# Side-chain swaps in a nanobody against a bacterial AMP-binding protein

The target was a bacterial AMP-binding protein, possibly a single domain of it: MKSPSEILPAAAQRYGDKVALIYGGRSFSFNELNDASDRIATALVDRGVRPGQTVSLFSQNRWEWLAAYHGALKAGAVVNPVNVMLTAEELAYVLSDCGSVALFRRCRAGPRRTCPGRAIT

The starting nanobody, numbered sequentially like the target, was: DVQLQESGGGLVQAGGSLRLSCAASGSIDSLLMIGWWRQAPGKEREFVARIKKNRTIRLADSVKGRFTISIDSAENTLALQMNRLKPEDTAVYYCFALRGRLYWGQGTQVTVSS

The predicted pose of the binder on its target:
Amino acid sequence: MKSPSEILPAAAQRYGDKVALIYGGRSFSFNELNDASDRIATALVDRGVRPGQTVSLFSQNRWEWLAAYHGALKAGAVVNPVNVMLTAEELAYVLSDCGSVALFRRCRAGPRRTCPGRAIT
Amino acid sequence: DVQLQESGGGLVQAGGSLRLSCAASGSIDSLLMIGWWRQAPGKEREFVARIKKNRTIRLADSVKGRFTISIDSAENTLALQMNRLKPEDTAVYYCFALRGRLYWGQGTQVTVSS
């Protein structure tokens, strides 16, 4: 098996528009998940995330989490999955302790904003 | 898999110019992103420039106005034209490409002397 970053691209090539995930009553294909992860990988590189730097994931949304997980892997980042039950103070401690350079989290609903990630310091 | 091979590095005096080239094994038009990072001795890698699949360009603030990035689709190569070079531009320059993961070239040394 190749690197973990290649798992989703290979699955998308093999399965295409077949259903990969059902979440919140909606179906998402392998292609859709792969495309979302590609967009996240591109955004991480554009934000200057270097290979080997840590990106933290703070999301209960299974679809968003998988897209961000694979996007971070594609960008060469180390993924730190964060417990969504943490308080803001506990989250700041965890992010500081692991040296995270970006935080991916779900924003409150609204089309104007996403919280794809930022350094918390 | 994408293979990347850089060329065009060398020694140049401050104020001079160099043109780096990166040959890709697969179609550059299929890549999500292709560009350049650099690493100076004792420092971490630093973003320099990239072109996305939709042909939009981003340059690091430190090189804006001095560096130009371009793709030659017919030759399937990426170029970085570096003008008004400064000693702080001294680094190993890595071509990178994003498609399903990051791919890196071996790097080419650029040395700018005072």

All structures and binding effects described here were computed, and none was measured.

## F96H and L98T

The first mutant changed two hydrophobic residues in the binder's CDR3. F96 had rested on target V45, and L98 had lain against target A41, T42 and K74.

Predicted binding after F96H and L98T was much weaker, and the starting design remained the running best. The mutant could not be placed reliably on the target. Both swaps put polar groups against a largely nonpolar patch, which may have been costly, but their effects could not be separated.

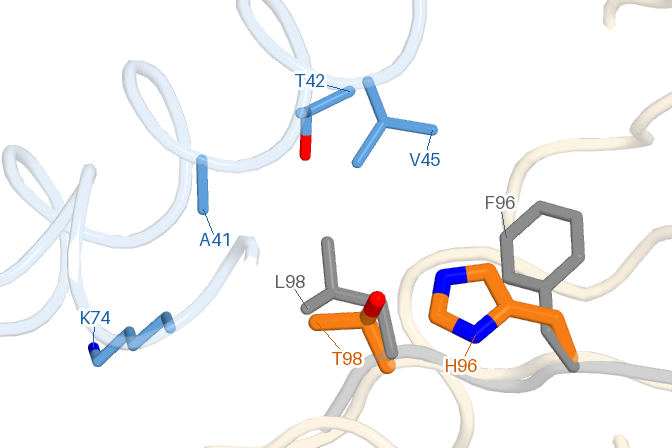
F96H and L98T overlaid on the earlier pose near target A41, T42, V45 and K74, with old side chains gray, new ones orange and target residues blue. Only one of the repeated predictions is pictured each time, with dashes for its possible hydrogen bonds; the description keeps to bonds found in a majority of the models.

## R101L and L102F

Farther along CDR3, R101 had formed a salt bridge with target E6. L102 had touched target A75 and made a backbone-to-backbone hydrogen bond with target K74.

When introduced into this binder, R101L and L102F were predicted to impair binding severely, and both were dropped. No trustworthy pose emerged. Losing the charge pair with E6 was one possible cause, though the bulkier ring at 102 could also have contributed.

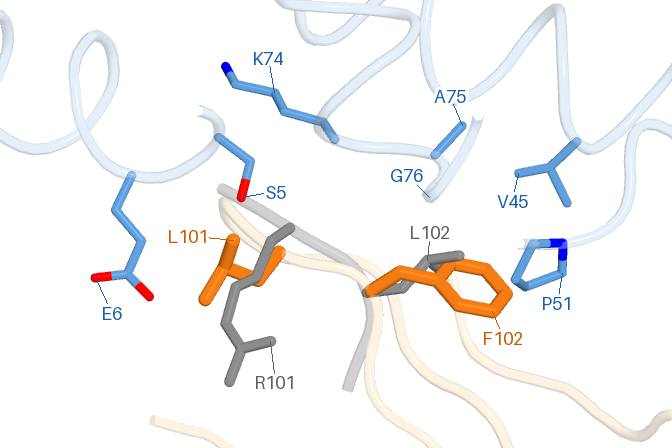
R101L and L102F, shown with target E6, V45, P51, K74 and A75.

## G100Y

G100, in the binder's CDR3, had only grazed target S5, E6, P9 and K74.

With G100Y, predicted binding came out stronger than for the running best, and the swap was kept. The tyrosine lay against target P9, and its backbone hydrogen-bonded to target S5. Binder K52 also gained a salt bridge with target D46. Aromatic rings stack well on proline, so the tyrosine probably made use of a surface that glycine had left bare.

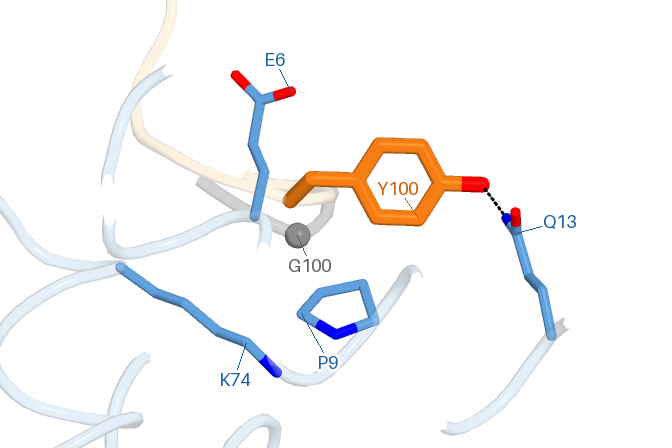
G100Y beside target E6, P9, Q13 and K74.

## R58K and R101Y

In the new running best, CDR2 residue R58 held target D46 through a salt bridge and a hydrogen bond to its backbone. Binder R101 now made only glancing contact with target S3, S5, E6 and K74.

Computationally, the binder carrying R58K and R101Y bound very unfavorably compared with the running best, and it was set aside. K58 kept the hydrogen bond but lost the salt bridge, while Y101 settled against the residues the arginine had brushed. The looser hold on D46, or the removal of a positive charge near E6, may have outweighed that extra packing.

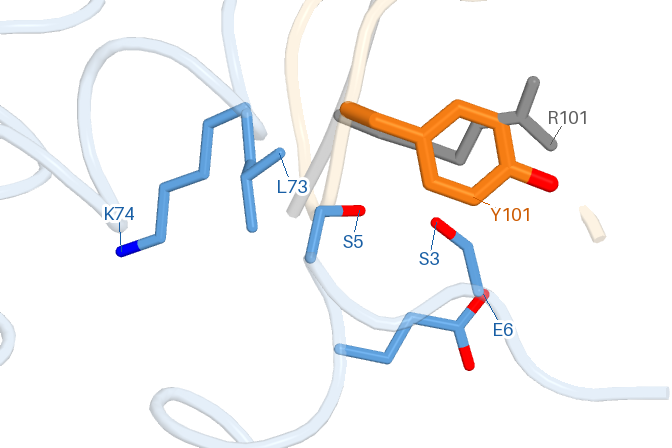
R101Y, one of this mutant's two swaps, with target S3, S5, E6 and K74.

## Y100G and L102F

This mutant returned binder position 100 to glycine and put a ring at 102. Y100 had contacted target S5 and P9, and L102 still touched target A75 and bonded to the backbone of K74.

Y100G with L102F appeared to leave predicted affinity far lower, so the running best stood. F102 kept the leucine's contacts and added target V45 and P51, and binder R101 regained its salt bridge with target E6. However, G100 hardly reached the target, and binder K52 lost its salt bridge with target D46. Undoing the earlier gain probably explained some of the fall, and the phenylalanine's share was unknown.

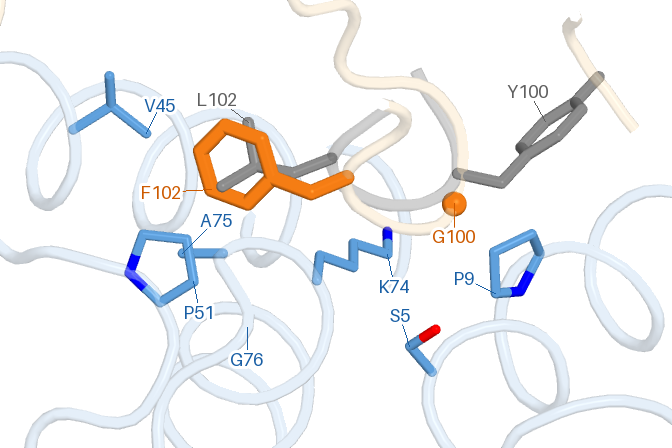
Y100G and L102F with target S5, P9, V45, P51, K74 and A75.

## L98F

Binder L98 sat against A41 and T42 on a target helix.

For the L98F mutant, predicted affinity fell steeply relative to the running best, and leucine was retained. The ring reached target D38 and K74 as well, and binder R101 paired with target E6. Meanwhile, binder R58 lost its salt bridge with target D46, and binder Y100 lost its hydrogen bond to target S5. The larger side chain seemed to gain local contact by disturbing the fit on either side.

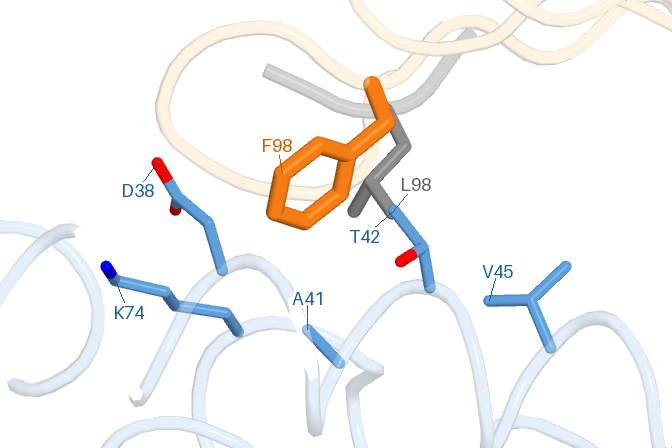
L98F among target D38, A41, T42, V45 and K74.

## T56G and L102Y

T56, in the binder's CDR2, had no lasting contact with the target. L102 had its contacts with target A75 and the K74 backbone.

Predicted binding after T56G and L102Y was about the same, and neither swap was carried forward. G56 also stayed clear of the target. Y102 kept the leucine's contacts and extended to target V45 and P51, while binder K52 lost its salt bridge with target D46. The gain and the loss may have cancelled.

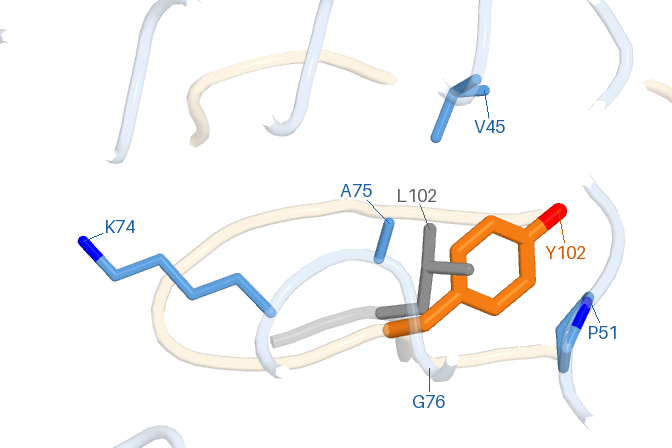
L102Y from this pair, with target V45, P51, K74 and A75.

## K53R

K53, also in the binder's CDR2, did not consistently touch the target.

When introduced into this binder, K53R had essentially no effect on predicted binding, and the running best was unchanged. The arginine found no steady partner either, as might be expected of a swap that preserved charge away from the interface.

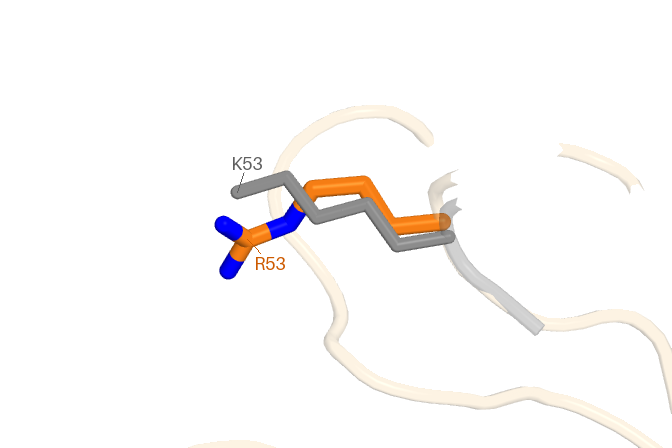
K53R, with no target residue near enough to be drawn.

## R101Y

This mutant changed only binder R101, which lay lightly against target S3, S5, E6 and K74.

With R101Y, predicted binding came out much weaker than for the running best, and the arginine stayed. The mutant had no dependable pose. This swap alone could therefore have accounted for the earlier loss alongside R58K. The arginine's faint contacts did not explain so large an effect, although its charge may have helped near E6.

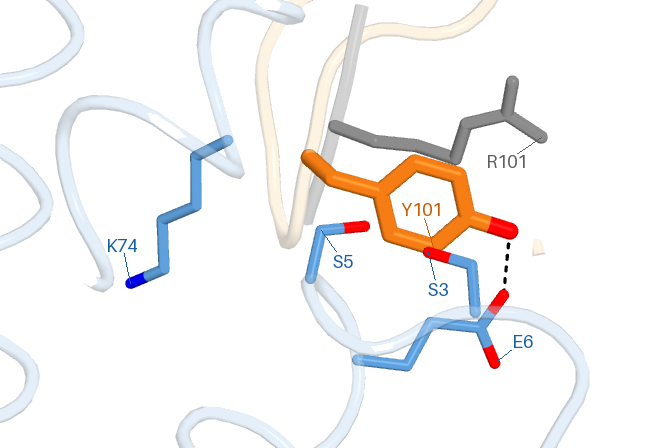
R101Y near target S3, S5, E6 and K74.

## L32R and F96G

L32, in the binder's CDR1, had leaned on the acidic target residue D38. F96, in CDR3, had covered target V45.

Computationally, the binder carrying L32R and F96G bound favorably compared with the running best, and it took over that role. R32 formed salt bridges with target D35 and D38, while G96 made no steady contact.

The pose also shifted. Framework residue W37 moved from target R50 to target V45 and hydrogen-bonded to target D46. Binder R45 came to rest against target R50, binder E44 lost its salt bridge with that residue, and binder M33 left target V45. Arginine plausibly suited the aspartates better than leucine had, and removing F96 may have made room for W37, but this mutant could not apportion the credit.

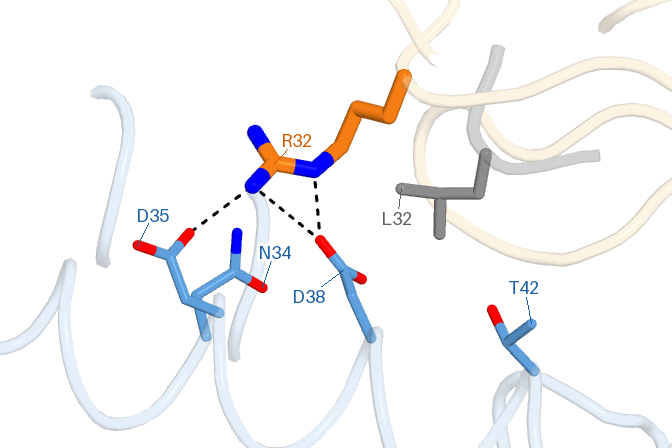
L32R with target N34, D35, D38 and T42.

## R32I and Y103F

Binder R32 now bridged target D35 and D38, while Y103, at the end of CDR3, only skimmed target E6.

R32I with Y103F seemed to leave predicted affinity much lower, and both were discarded. I32 touched D38 without any charge pairing, and F103 had no steady contact. The pose moved, breaking the hydrogen bond between binder W37 and target D46. Since Y103 had contributed little contact, the lost salt bridges were the likelier cause.

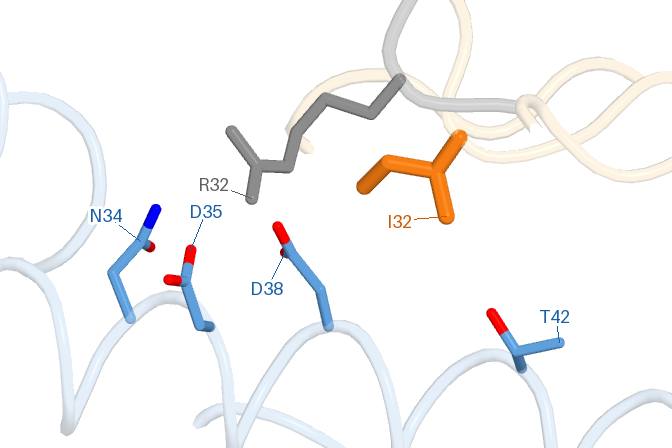
R32I from this pair, beside target N34, D35, D38 and T42.

## R32A and R58K

This mutant shortened binder R32, the partner of target D35 and D38. It also changed binder R58, which no longer had a steady target contact.

For the R32A and R58K mutant, predicted affinity fell sharply, and the running best was kept. A32 merely touched D38, and K58 lay against target D46. Binder W37 again lost its hydrogen bond to D46, and binder R45 left target R50. The charge at position 32 was again the probable cause, though R58K was not tested alone.

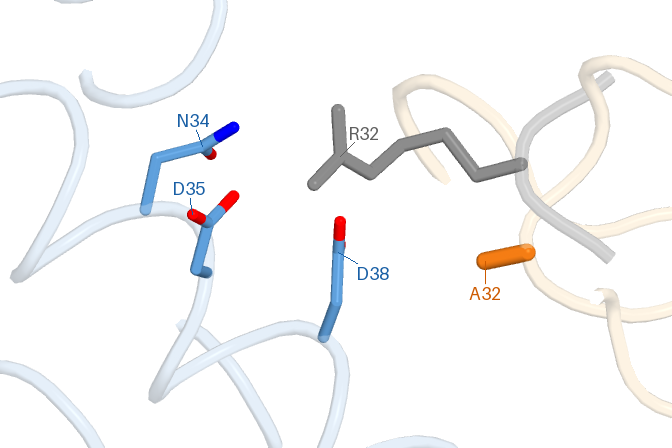
R32A from this pair, with target N34, D35 and D38.

## L102Y

In the shifted pose, binder L102 lay against target A41, V45 and A75 and still bonded to the backbone of K74.

Predicted binding after L102Y was stronger, and this mutant became the running best. The tyrosine kept the backbone bond, covered target A41, T42 and V45, and added a hydrogen bond to T42. A ring tipped with a hydroxyl appeared to suit this nonpolar patch with its polar edge. When paired with T56G in the earlier pose, the tyrosine had not reached T42, which may explain why no gain was predicted then.

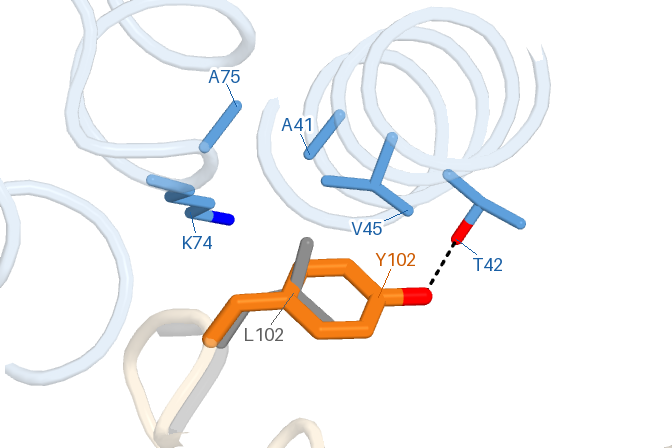
L102Y against target A41, T42, V45, K74 and A75.

## R101Y

Binder R101 now rested against target S5 and K74, without a salt bridge to E6.

When introduced into this binder, R101Y had no appreciable effect on predicted binding and was not adopted. The tyrosine kept both contacts and also touched target E6. The same swap had been very damaging before, so a firmer hold through binder R32 and Y102 may have made the arginine dispensable.

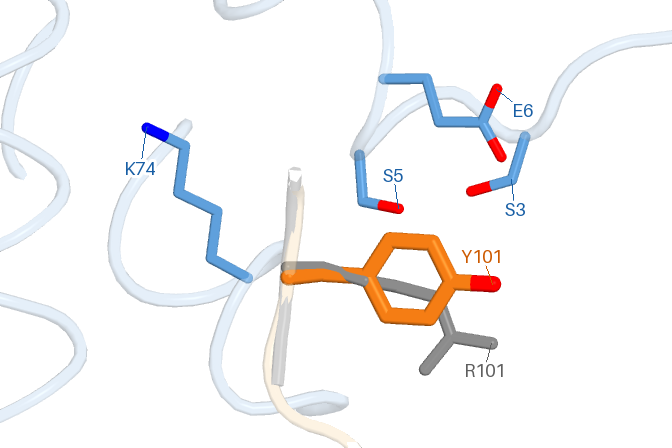
R101Y with target S3, S5, E6 and K74.

## R32L and R101Y

Two binder arginines were replaced together. R32 had paired with target D35 and D38, and R101 had touched target S5 and K74.

With R32L and R101Y, predicted binding came out far weaker than for the running best, which stayed in place. No convincing pose was found. Because R101Y alone had just been tolerated, suspicion fell mainly on R32L, although the two losses of charge may have compounded.

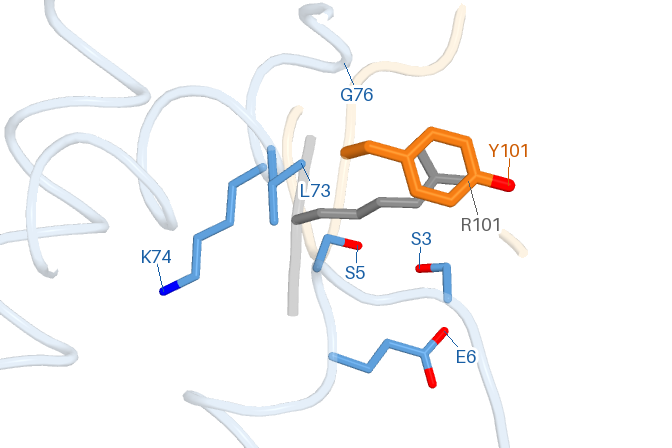
R101Y from this pair, near target S3, S5, E6, L73 and K74.

## R32L

Here binder R32, with its salt bridges to target D35 and D38, was the only residue changed.

Computationally, the binder carrying R32L bound very unfavorably compared with the running best, so the arginine was retained. Leucine touched only D38, and the pose shifted. Contacts seen in the starting design returned, including the salt bridge from binder E44 to target R50, while binder W37 and F47 lost their contacts with target D46. This swap isolated position 32 and suggested that its salt bridges also held the binder in the newer orientation.

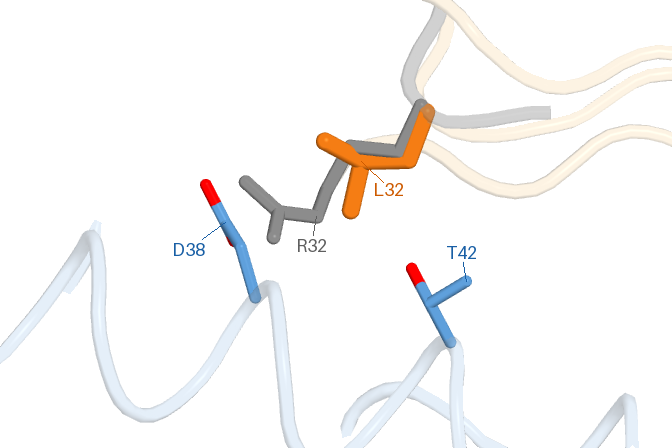
R32L near target D38 and T42, with the earlier binder overlaid on the new pose.

## Y102R

Binder Y102 covered target A41, T42 and V45, with hydrogen bonds to T42 and the K74 backbone.

Y102R appeared to leave predicted affinity far lower, and the tyrosine stayed. The mutant could not be positioned with confidence. A flexible, charged side chain was probably a poor match for this mostly nonpolar patch, especially with target K74 nearby.

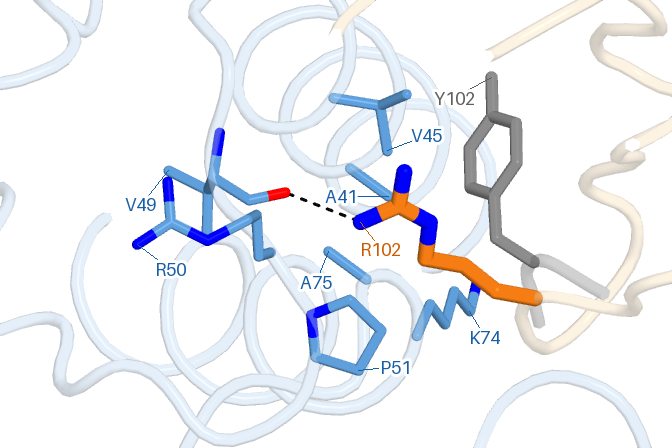
Y102R with target A41, V45, R50, P51, K74 and A75.

## The final design and what the target wants

The best design overall carried L32R, F96G, G100Y and L102Y: DVQLQESGGGLVQAGGSLRLSCAASGSIDSLRMIGWWRQAPGKEREFVARIKKNRTIRLADSVKGRFTISIDSAENTLALQMNRLKPEDTAVYYCGALRYRYYWGQGTQVTVSS

It was predicted to bind far more strongly than the starting nanobody, and its interface was modelled with confidence.

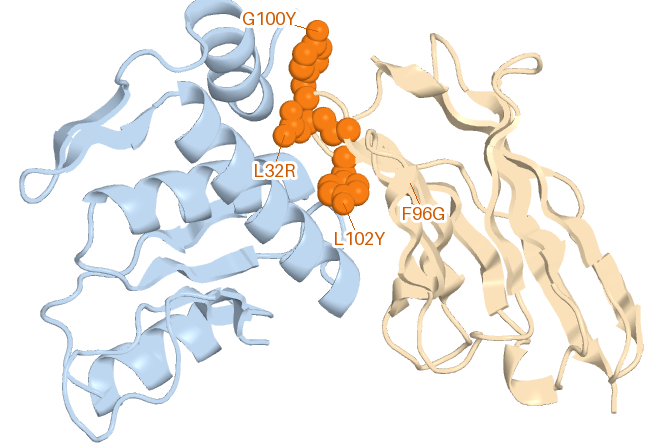
The final complex, with the target pale blue, the binder pale orange and the side chains that differ from the start as orange spheres.

The predictions favored a positive side chain facing target D35 and D38. Arginine at binder position 32 filled that role, and every mutant that replaced it with leucine, isoleucine or alanine fared much worse. They also favored tyrosine at binder 100 against target P9. In the final pose, tyrosine at binder 102 was preferred too, covering target A41, T42 and V45 and hydrogen-bonding to T42 and the K74 backbone.

Around these positions, the modelled interface used binder R50 to pair with target D46, and framework residues W37 and W104 to cover target V45. Glycine at binder 96 belonged to this arrangement, but its own contribution was never isolated. Binder D1 remained close to the like-charged target E6, and no swap at that position was tried.

The predictions argued against phenylalanine at binder 98, arginine at 102, and the polar pair F96H and L98T. Arginine was the safer choice at binder 101, where tyrosine was tolerated only in the final background. Added contact alone was a poor guide, and the predictions favored side chains that matched the local charge and shape of the target.